The surface this binder covers is mostly helical, a mix of hydrophobic side chains and polar groups edged by short loops. It belongs to a DUF1016 N-terminal domain-containing protein from Gammaproteobacteria.

Target sequence: MEKEKHIAINEHQLVGEISQLIQTSKQRVAVTVNAELTLLYWHIGQRINQHILNNERAEYGKEVIKNLSKSLTEQFGKGWGKRHLSYLMQFAAAFPDPKIVHTLCAQLSWSHFKLIIAVDDPIKRDFYTTMAAQERWSVRTLDNRIGSLLFERTAISKILAKN

Starting design, an 85-residue helical minibinder: MTEEEEERRRRRILRLARRVLREAAARNGLSPDEVRILEDALFRLARWFADDPVEDFEEHVIMFLSVQFPGDPRAANRFADLVEQ

The predicted pose of the binder on its target:
Amino acid sequence: MEKEKHIAINEHQLVGEISQLIQTSKQRVAVTVNAELTLLYWHIGQRINQHILNNERAEYGKEVIKNLSKSLTEQFGKGWGKRHLSYLMQFAAAFPDPKIVHTLCAQLSWSHFKLIIAVDDPIKRDFYTTMAAQERWSVRTLDNRIGSLLFERTAISKILAKN
Amino acid sequence: MTEEEEERRRRRILRLARRVLREAAARNGLSPDEVRILEDALFRLARWFADDPVEDFEEHVIMFLSVQFPGDPRAANRFADLVEQ
């Protein structure tokens, strides 16, 4: 009973913190540019990850995501499903440096990031992130390059050329 | 889906989003200047996602509406319902 009350209080606090992040983002720029919305996603993911890390139970994370999705959907409407929250968490985990993510959000859309965070190898993620930003790849191009294993082909080609 | 069909769907998404945004703004007592700022933000969002898949554009419009009217979930919900029709 005490554990359940403590968990409910922590989840209520998390909803409040996320609601405040949304309010601050809206107020800071009366305009939602892609970079600001994508950066808001990063901050939400960061806050969820930090909240779960501060609780040592693995099962707590699943309960938090389920309850958070329900609360945010009630407050803000459609768009706050568990899958979306999972993407936000993966985004924040994949890009821990806020200065780097701030720069990337000005260059890449959320659609780019969804593709990039699905790449599990950090070295591969950095390759595709850097190339997509530098070469100004469309989301379709990025998807095609990932699907055709460009990173692996490039790494193999460099090895063969040295030999 | 053809490029022409995708463009038609984008125009429909934008038209519906603008309608829902005006409805929600009126419901929440926003001034004409505030409405103009939000409509300009919606058009900038549409330009940013012009080259992205249309499904991703739709998803971003839902999220845009959801964050503009805290405590009024009807904006995102109504847009999603209208797009489904």
């Amino acid at each position: 009973m005490e554990k359940e009350k403590h968990i409910a209080i922590n989840e209520h606090q998390l909803v409040g913190e996320i609601s405040q992040l949304i309010q601050t983002s809206k107020q800071r720029v009366a305009v939602t540019v892609n970079a600001e919305l994508t950066l808001l996603y990063w901050h939400i993911g960061q806050r969820i990850n930090q909240h779960i890390l501060n609780n040592e139970r693995a099962e707590y994370g699943k309960e938090v995501i389920k309850n958070l999705s329900k609360s945010l959907t009630e407050q803000f409407g459609k768009g706050w499903g568990k899958r979306h929250l999972s993407y936000l968490m993966q985004f924040a985990a994949a890009f821990p440096d806020p200065k780097i993510v701030h720069t990337l959000c000005a260059q890449l859309s959320w659609s780019h990031f969804k593709l990039i965070i699905a790449v599990d190898d950090p070295i591969k993620r950095d390759f595709y992130t850097t190339m997509a930003a530098q070469e100004r790849w469309s989301v379709r191009t990025l998807d095609n390059r990932i699907g055709s294993l460009l990173f692996e082909r490039t790494a193999i080609s460099k090895i063969l050329a040295k030999n | 889906m053809t490029e022409e069909e995708e463009e038609r769907r984008r125009r429909r998404i934008l038209r519906l989003a603008r309608r829902v945004l005006r409805e929600a703004a009126a419901r929440n007592g926003l001034s004409p200047d505030e409405v103009r700022i939000l409509e300009d933000a919606l058009f900038r969002l549409a330009r940013w996602f012009a080259d992205d898949p249309v499904e991703d554009f739709e998803e971003h419009v839902i999220m845009f509406l959801s964050v503009q009217f805290p405590g009024d979930p009807r904006a995102a919900n109504r847009f999603a319902d209208l797009v489904e029709q």

All structures and outcomes here are computed, with no experimental check. Each round mutates the template, the best binder so far, and is compared with it.

Round 1. If I introduce Trp48Phe and Gln68Met, does predicted binding go down?

Result: Yes, it drops sharply. In binder helix 2, Phe48 still touches the target's Asn34 but cannot donate tryptophan's hydrogen bond to it. In helix 3, Met68 gains contact with target Lys26, Val29 and Ala30. Either mutation could be responsible.

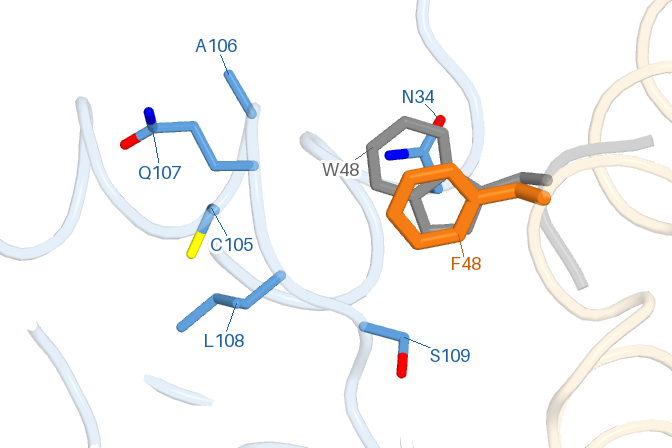
Trp48Phe near target Asn34 and Ser109, with the old side chain gray, the new one orange and target residues blue. In every panel, a dashed line is a polar contact in that particular model; the description keeps to bonds found in a majority of the models.

Round 2. Any predicted binding penalty from Trp48Ser and Asp52Asn?

Result: None, and no bonus either, so the template stays. Ser48 hardly reaches target Asn34, while the binder's loop residue Asn52 preserves the hydrogen bonds to target Ser109 and Ser111. Apparently neither the large ring nor the charge is essential in this combination.

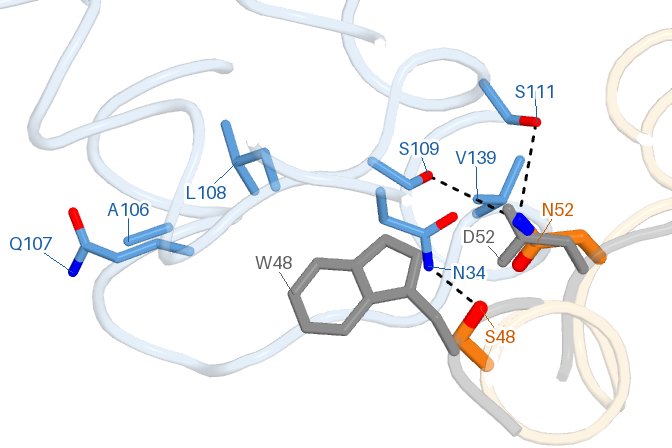
Trp48Ser and Asp52Asn with target Asn34, Ser109 and Ser111.

Round 3. What's the predicted binding verdict on Gln68Ser and Asn77Tyr?

Result: Unfavorable: weaker binding. In binder helix 4, Asn77 hydrogen-bonds to the backbone of target Lys78, whereas tyrosine merely rests against Gly77 and Lys78. That lost bond may matter, as position 68 only grazes the target before and after.

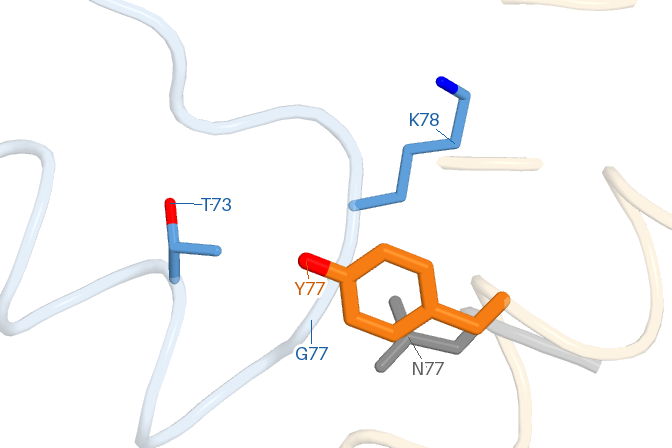
Asn77Tyr beside target Gly77 and Lys78.

Round 4. Are His60Asn and Ile62Leu deleterious to predicted binding?

Result: No, they are advantageous, and both join the template. Both sit in helix 3, where His60 lay against target Tyr41 and Trp110, and Ile62 against target Lys78. Their replacements touch the target only lightly, so the contacts don't explain the gain.

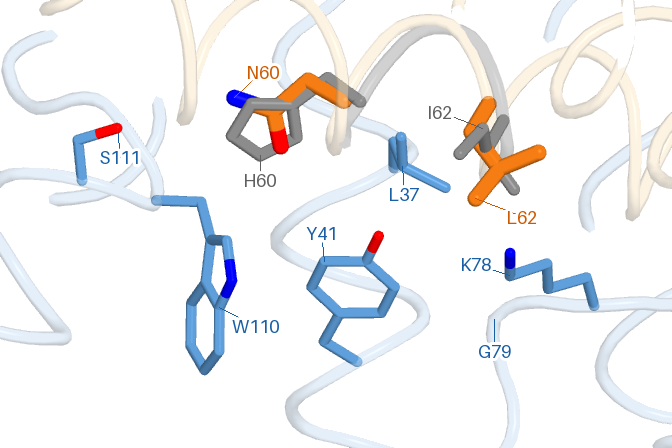
His60Asn and Ile62Leu with target Tyr41, Lys78 and Trp110.

Round 5. If I introduce Glu59Arg and Asn77Asp, does modelled binding go down?

Result: Yes, it drops. Asp77 keeps the bond to the target's Lys78 backbone. In helix 3, Arg59 finds hydrogen bonds to target Gly79 and His84 but gives up glutamate's salt bridge with Lys114, making the charge reversal the likelier culprit.

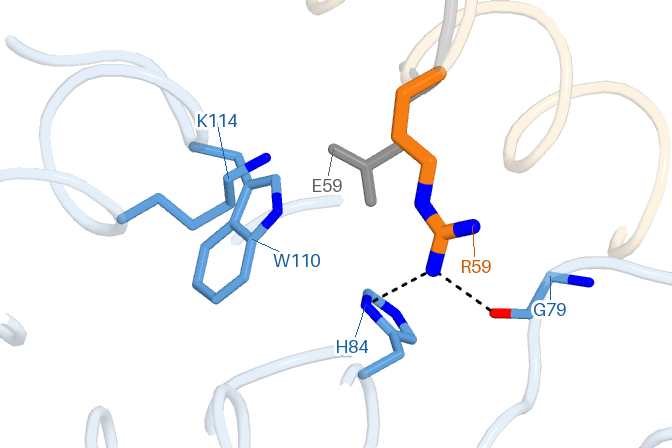
Glu59Arg among target Gly79, His84 and Lys114.

Round 6. Any computed binding penalty from Arg44Met and Ala76Gln?

Result: Yes, a heavy one, and the binder can no longer be placed reliably. Methionine cannot supply the hydrogen bond from Arg44, in helix 2, to the target's Val31 backbone. Glutamine may also crowd helix 4 where Ala76 meets target Gly77.

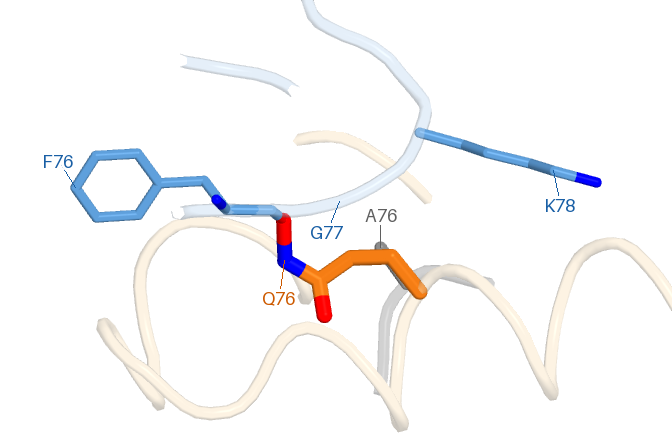
Ala76Gln near target Phe76, Gly77 and Lys78.

Round 7. What's the computed binding verdict on Glu6Met and Phe69Leu?

Result: Unfavorable: weaker binding. Helix 1 loses Glu6's salt bridge to target Arg140, though binder Glu3 forms one instead. In the loop after helix 3, Leu69 loses phenylalanine's faint contact with target Gln75, and binder Gly71 loses its backbone bond to that residue. The loop may have shifted.

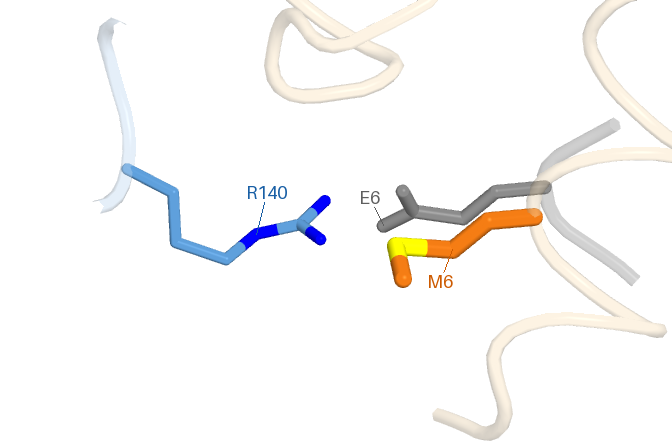
Glu6Met beside target Arg140.

Round 8. Are Leu62Asn and Ala80Glu deleterious to modelled binding?

Result: Yes, deleterious. Both positions remain on the fringe of the target's Lys78–Gly79 loop, and Glu80, in helix 4, makes no salt bridge with the lysine. Binder Met63 loses contact with target Tyr41, suggesting an indirect cost.

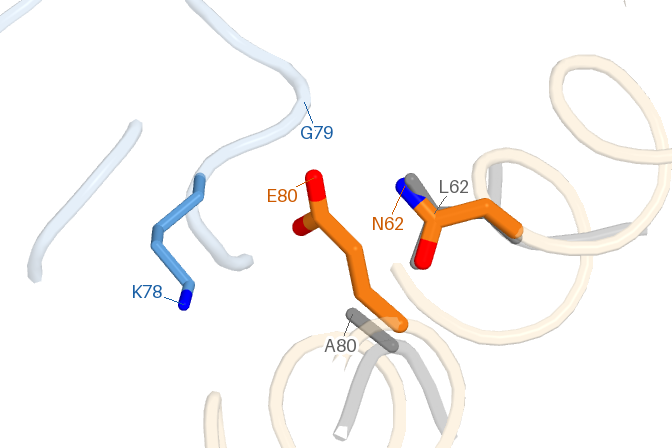
Leu62Asn and Ala80Glu by target Lys78 and Gly79.

Round 9. If I introduce Gln68Glu and Asn77His, does computed binding go down?

Result: Yes, steeply. Position 68 trades a hydrogen bond with target Lys26 for one to the Val31 backbone. His77, like tyrosine earlier, touches target Gly77 and Lys78 without asparagine's backbone bond. Both polar anchors change, so the blame can't be divided.

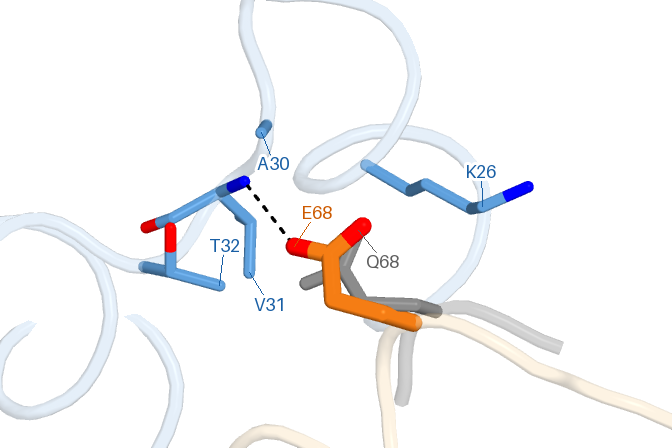
Gln68Glu with target Lys26 and Val31.

Round 10. Any modelled binding penalty from Phe64Val and Gln68Asp?

Result: Yes, a large one, with no trustworthy pose. Phe64 only brushed target Leu37, but a smaller, branched valine could unsettle helix 3. Aspartate is shorter than Gln68 and may not sustain its bond with target Lys26.

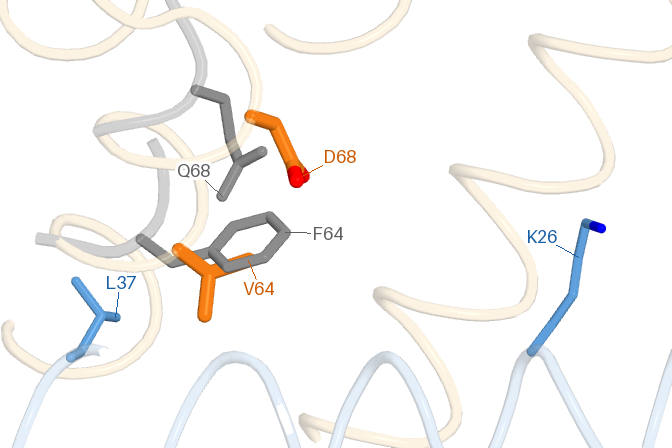
Phe64Val and Gln68Asp near target Leu37 and Lys26.

Round 11. What's the modelled binding verdict on Arg44Phe and Leu62Tyr?

Result: Unfavorable: far weaker binding, and an uncertain placement. Phenylalanine, like methionine, cannot replace Arg44's bond to the target's Val31 backbone. Tyr62 also adds bulk beside target Lys78 and Gly79, which leucine scarcely touched.

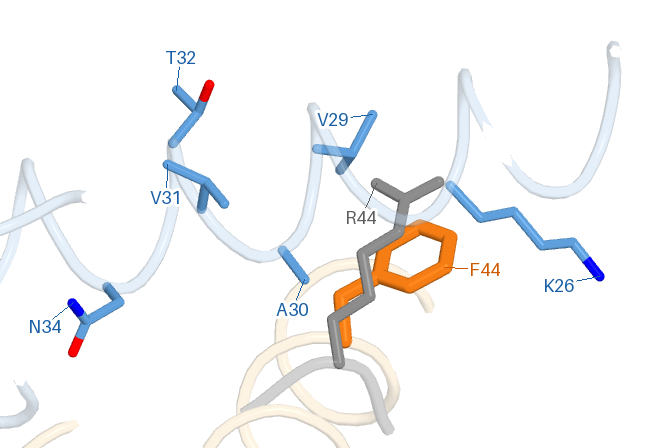
Arg44Phe near target Ala30, Val31 and Thr32.

Round 12. Are Asp52Trp and Ala80Met deleterious to computed binding?

Result: Yes, severely. Trp52 lies against target Ser111, Leu115 and Val139, and Met80 against target Lys78, but the hydrogen bonds to Ser109 and Ser111 vanish. Since Asn52 kept them and was tolerated, this site probably wants a small polar partner.

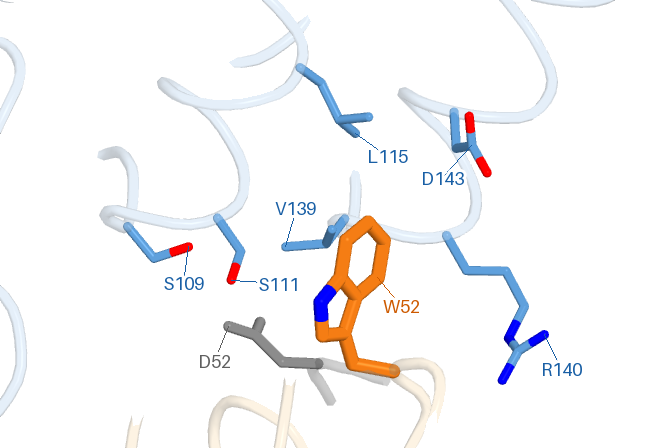
Asp52Trp among target Ser109, Ser111, Leu115 and Val139.

Round 13. If I introduce Trp48Phe and Ser66Gln, does predicted binding go down?

Result: Yes, a long way. Phe48 shifts from target Ala106 and Gln107 toward Leu108 and Ser109. Gln66 keeps serine's hydrogen bond to target Trp80 and adds bonds to the Phe76–Lys78 backbone, but binder Val67 leaves target Ile22. The longer side chain may displace helix 3, though Phe48 has now featured in two large drops.

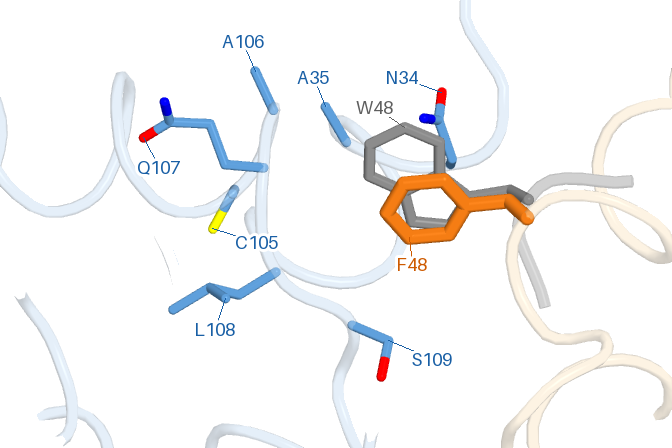
Trp48Phe with target Asn34 and Ala106 through Ser109.

Round 14. Any predicted binding penalty from Arg10Ser and Ile37Leu?

Result: None; it's a bonus, and both mutations enter the template. Ser10, in helix 1, removes a positive charge near target Arg140, plausibly easing repulsion. Binder Leu37 keeps isoleucine's contact with target Ala30, while its helix 2 neighbors Leu38 and Ala41 now meet target Ala30 and Val33, respectively. Either change could be helping.

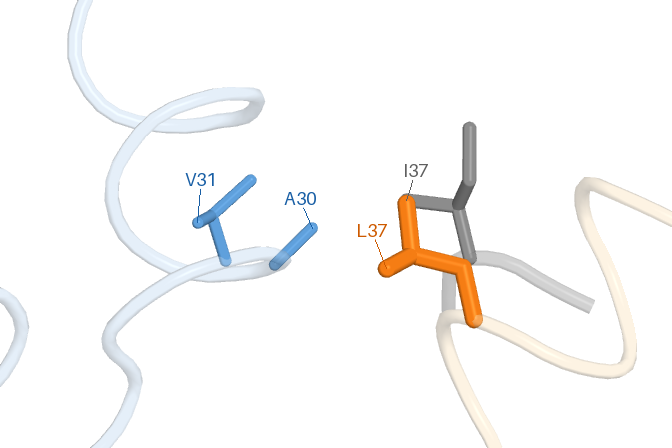
Ile37Leu beside target Ala30 and Val31.

Round 15. What's the predicted binding verdict on Arg44Val and Asn60Gln?

Result: Unfavorable: much weaker binding. Val44 touches target Val33 but forfeits arginine's bonds to the Ala30 and Val31 backbone. Gln60 retains the hydrogen bond Asn60 now makes to target Tyr41, while trading contact with target Leu37 for Trp110. Losing arginine again looks the likelier cause.

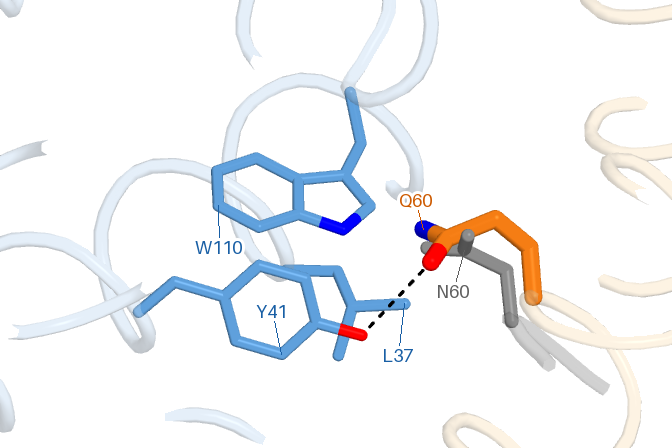
Asn60Gln with target Leu37, Tyr41 and Trp110.

Round 16. Are Pro53Ala and Pro70Ile deleterious to predicted binding?

Result: Yes, strongly, and no dependable pose emerges. Pro53 only skimmed target Ser111 and Val139, while Pro70 nestled against target Gln23 and Phe76. Proline restricts the backbone, so replacing these may loosen the loops at both ends of helix 3.

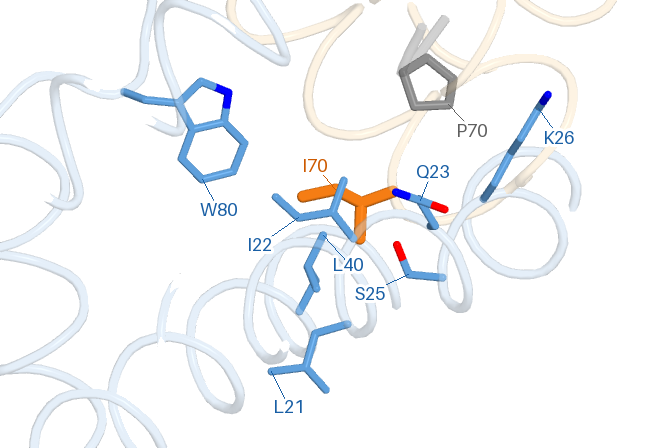
Pro70Ile, laid onto the earlier design's pose, near target Ile22, Gln23 and Lys26.

Round 17. If I introduce Leu45Ile and Glu59Asp, does modelled binding go down?

Result: Yes, it falls far. In helix 2, Ile45 loses leucine's contact with target Val33. Asp59 keeps the charge but seems too short for glutamate's salt bridge to target Lys114 and hydrogen bonds to His84 and Trp110. Even conservative swaps can miss their partners.

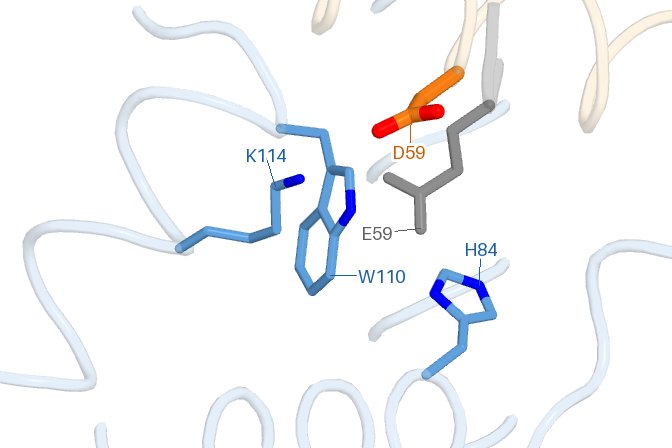
Glu59Asp with target His84, Trp110 and Lys114.

Round 18. Any computed binding penalty from Phe49Leu and Gln68Met?

Result: Yes, a large one. In helix 2, Leu49 gives up the aromatic contact with target Trp110. Met68 again spreads over target Lys26, Val29 and Ala30, but in place of glutamine's bond to the Lys26 backbone it bonds only through its own backbone. Either loss may contribute.

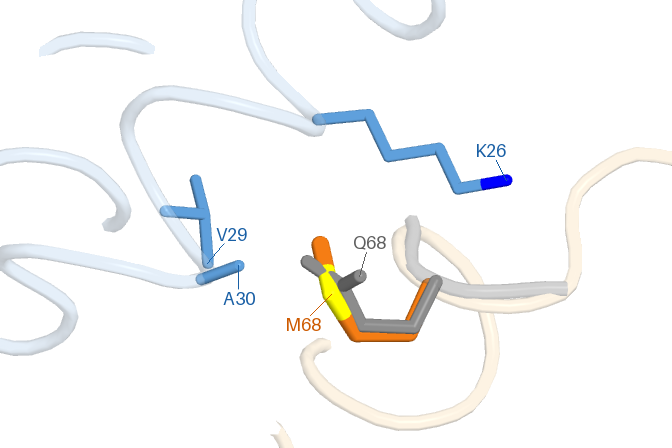
Gln68Met against target Lys26, Val29 and Ala30.

The best design overall comes from round 14 and carries Arg10Ser, Ile37Leu, His60Asn and Ile62Leu. Its predicted binding is far better than the start's, with a confidently modelled interface.

Final sequence: MTEEEEERRSRRILRLARRVLREAAARNGLSPDEVRLLEDALFRLARWFADDPVEDFEENVLMFLSVQFPGDPRAANRFADLVEQ

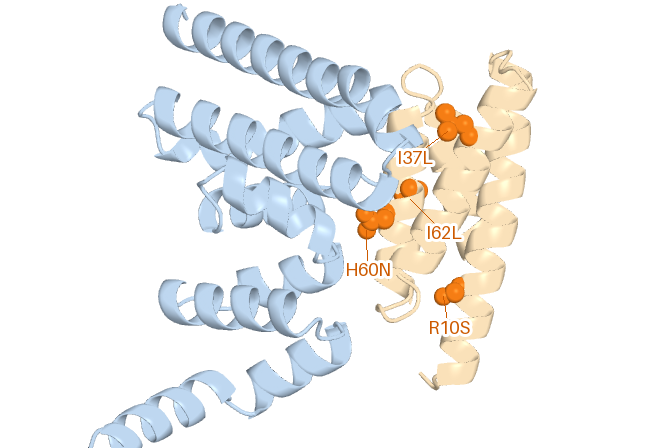
The final complex, with the target pale blue, the binder pale orange and side chains that differ from the start as orange spheres.

So what does this target want? With every mutation tested in a pair, single positions remain inferences, but the predictions favor hydrophobic cover surrounded by well-placed polar groups. Binder Leu37, Leu38, Ala41, Leu45, Phe64 and Val67 cover the target's Ile22–Val33 stretch, Met63 sits among target Leu37, Tyr41 and Trp80, and Phe49 meets target Trp110.

Around these, the predictions favor binder Arg44, Gln68 and Asn77 bonding to target backbone, aspartate or asparagine at 52 for the target's serines, a compact Asn60 and Ser66 for target Tyr41 and Trp80, and a full-length Glu59 for target Lys114. The untested binder Asp56 and Asp81 add salt bridges to target Lys114 and Lys78. Position 48 accepts tryptophan or, alongside Asn52, serine.

The modelled results argue against positive charge near target Arg140 or Lys114, phenylalanine at binder position 48, removing the loop prolines together, and trading polar anchors for bulk, even when that adds contacts.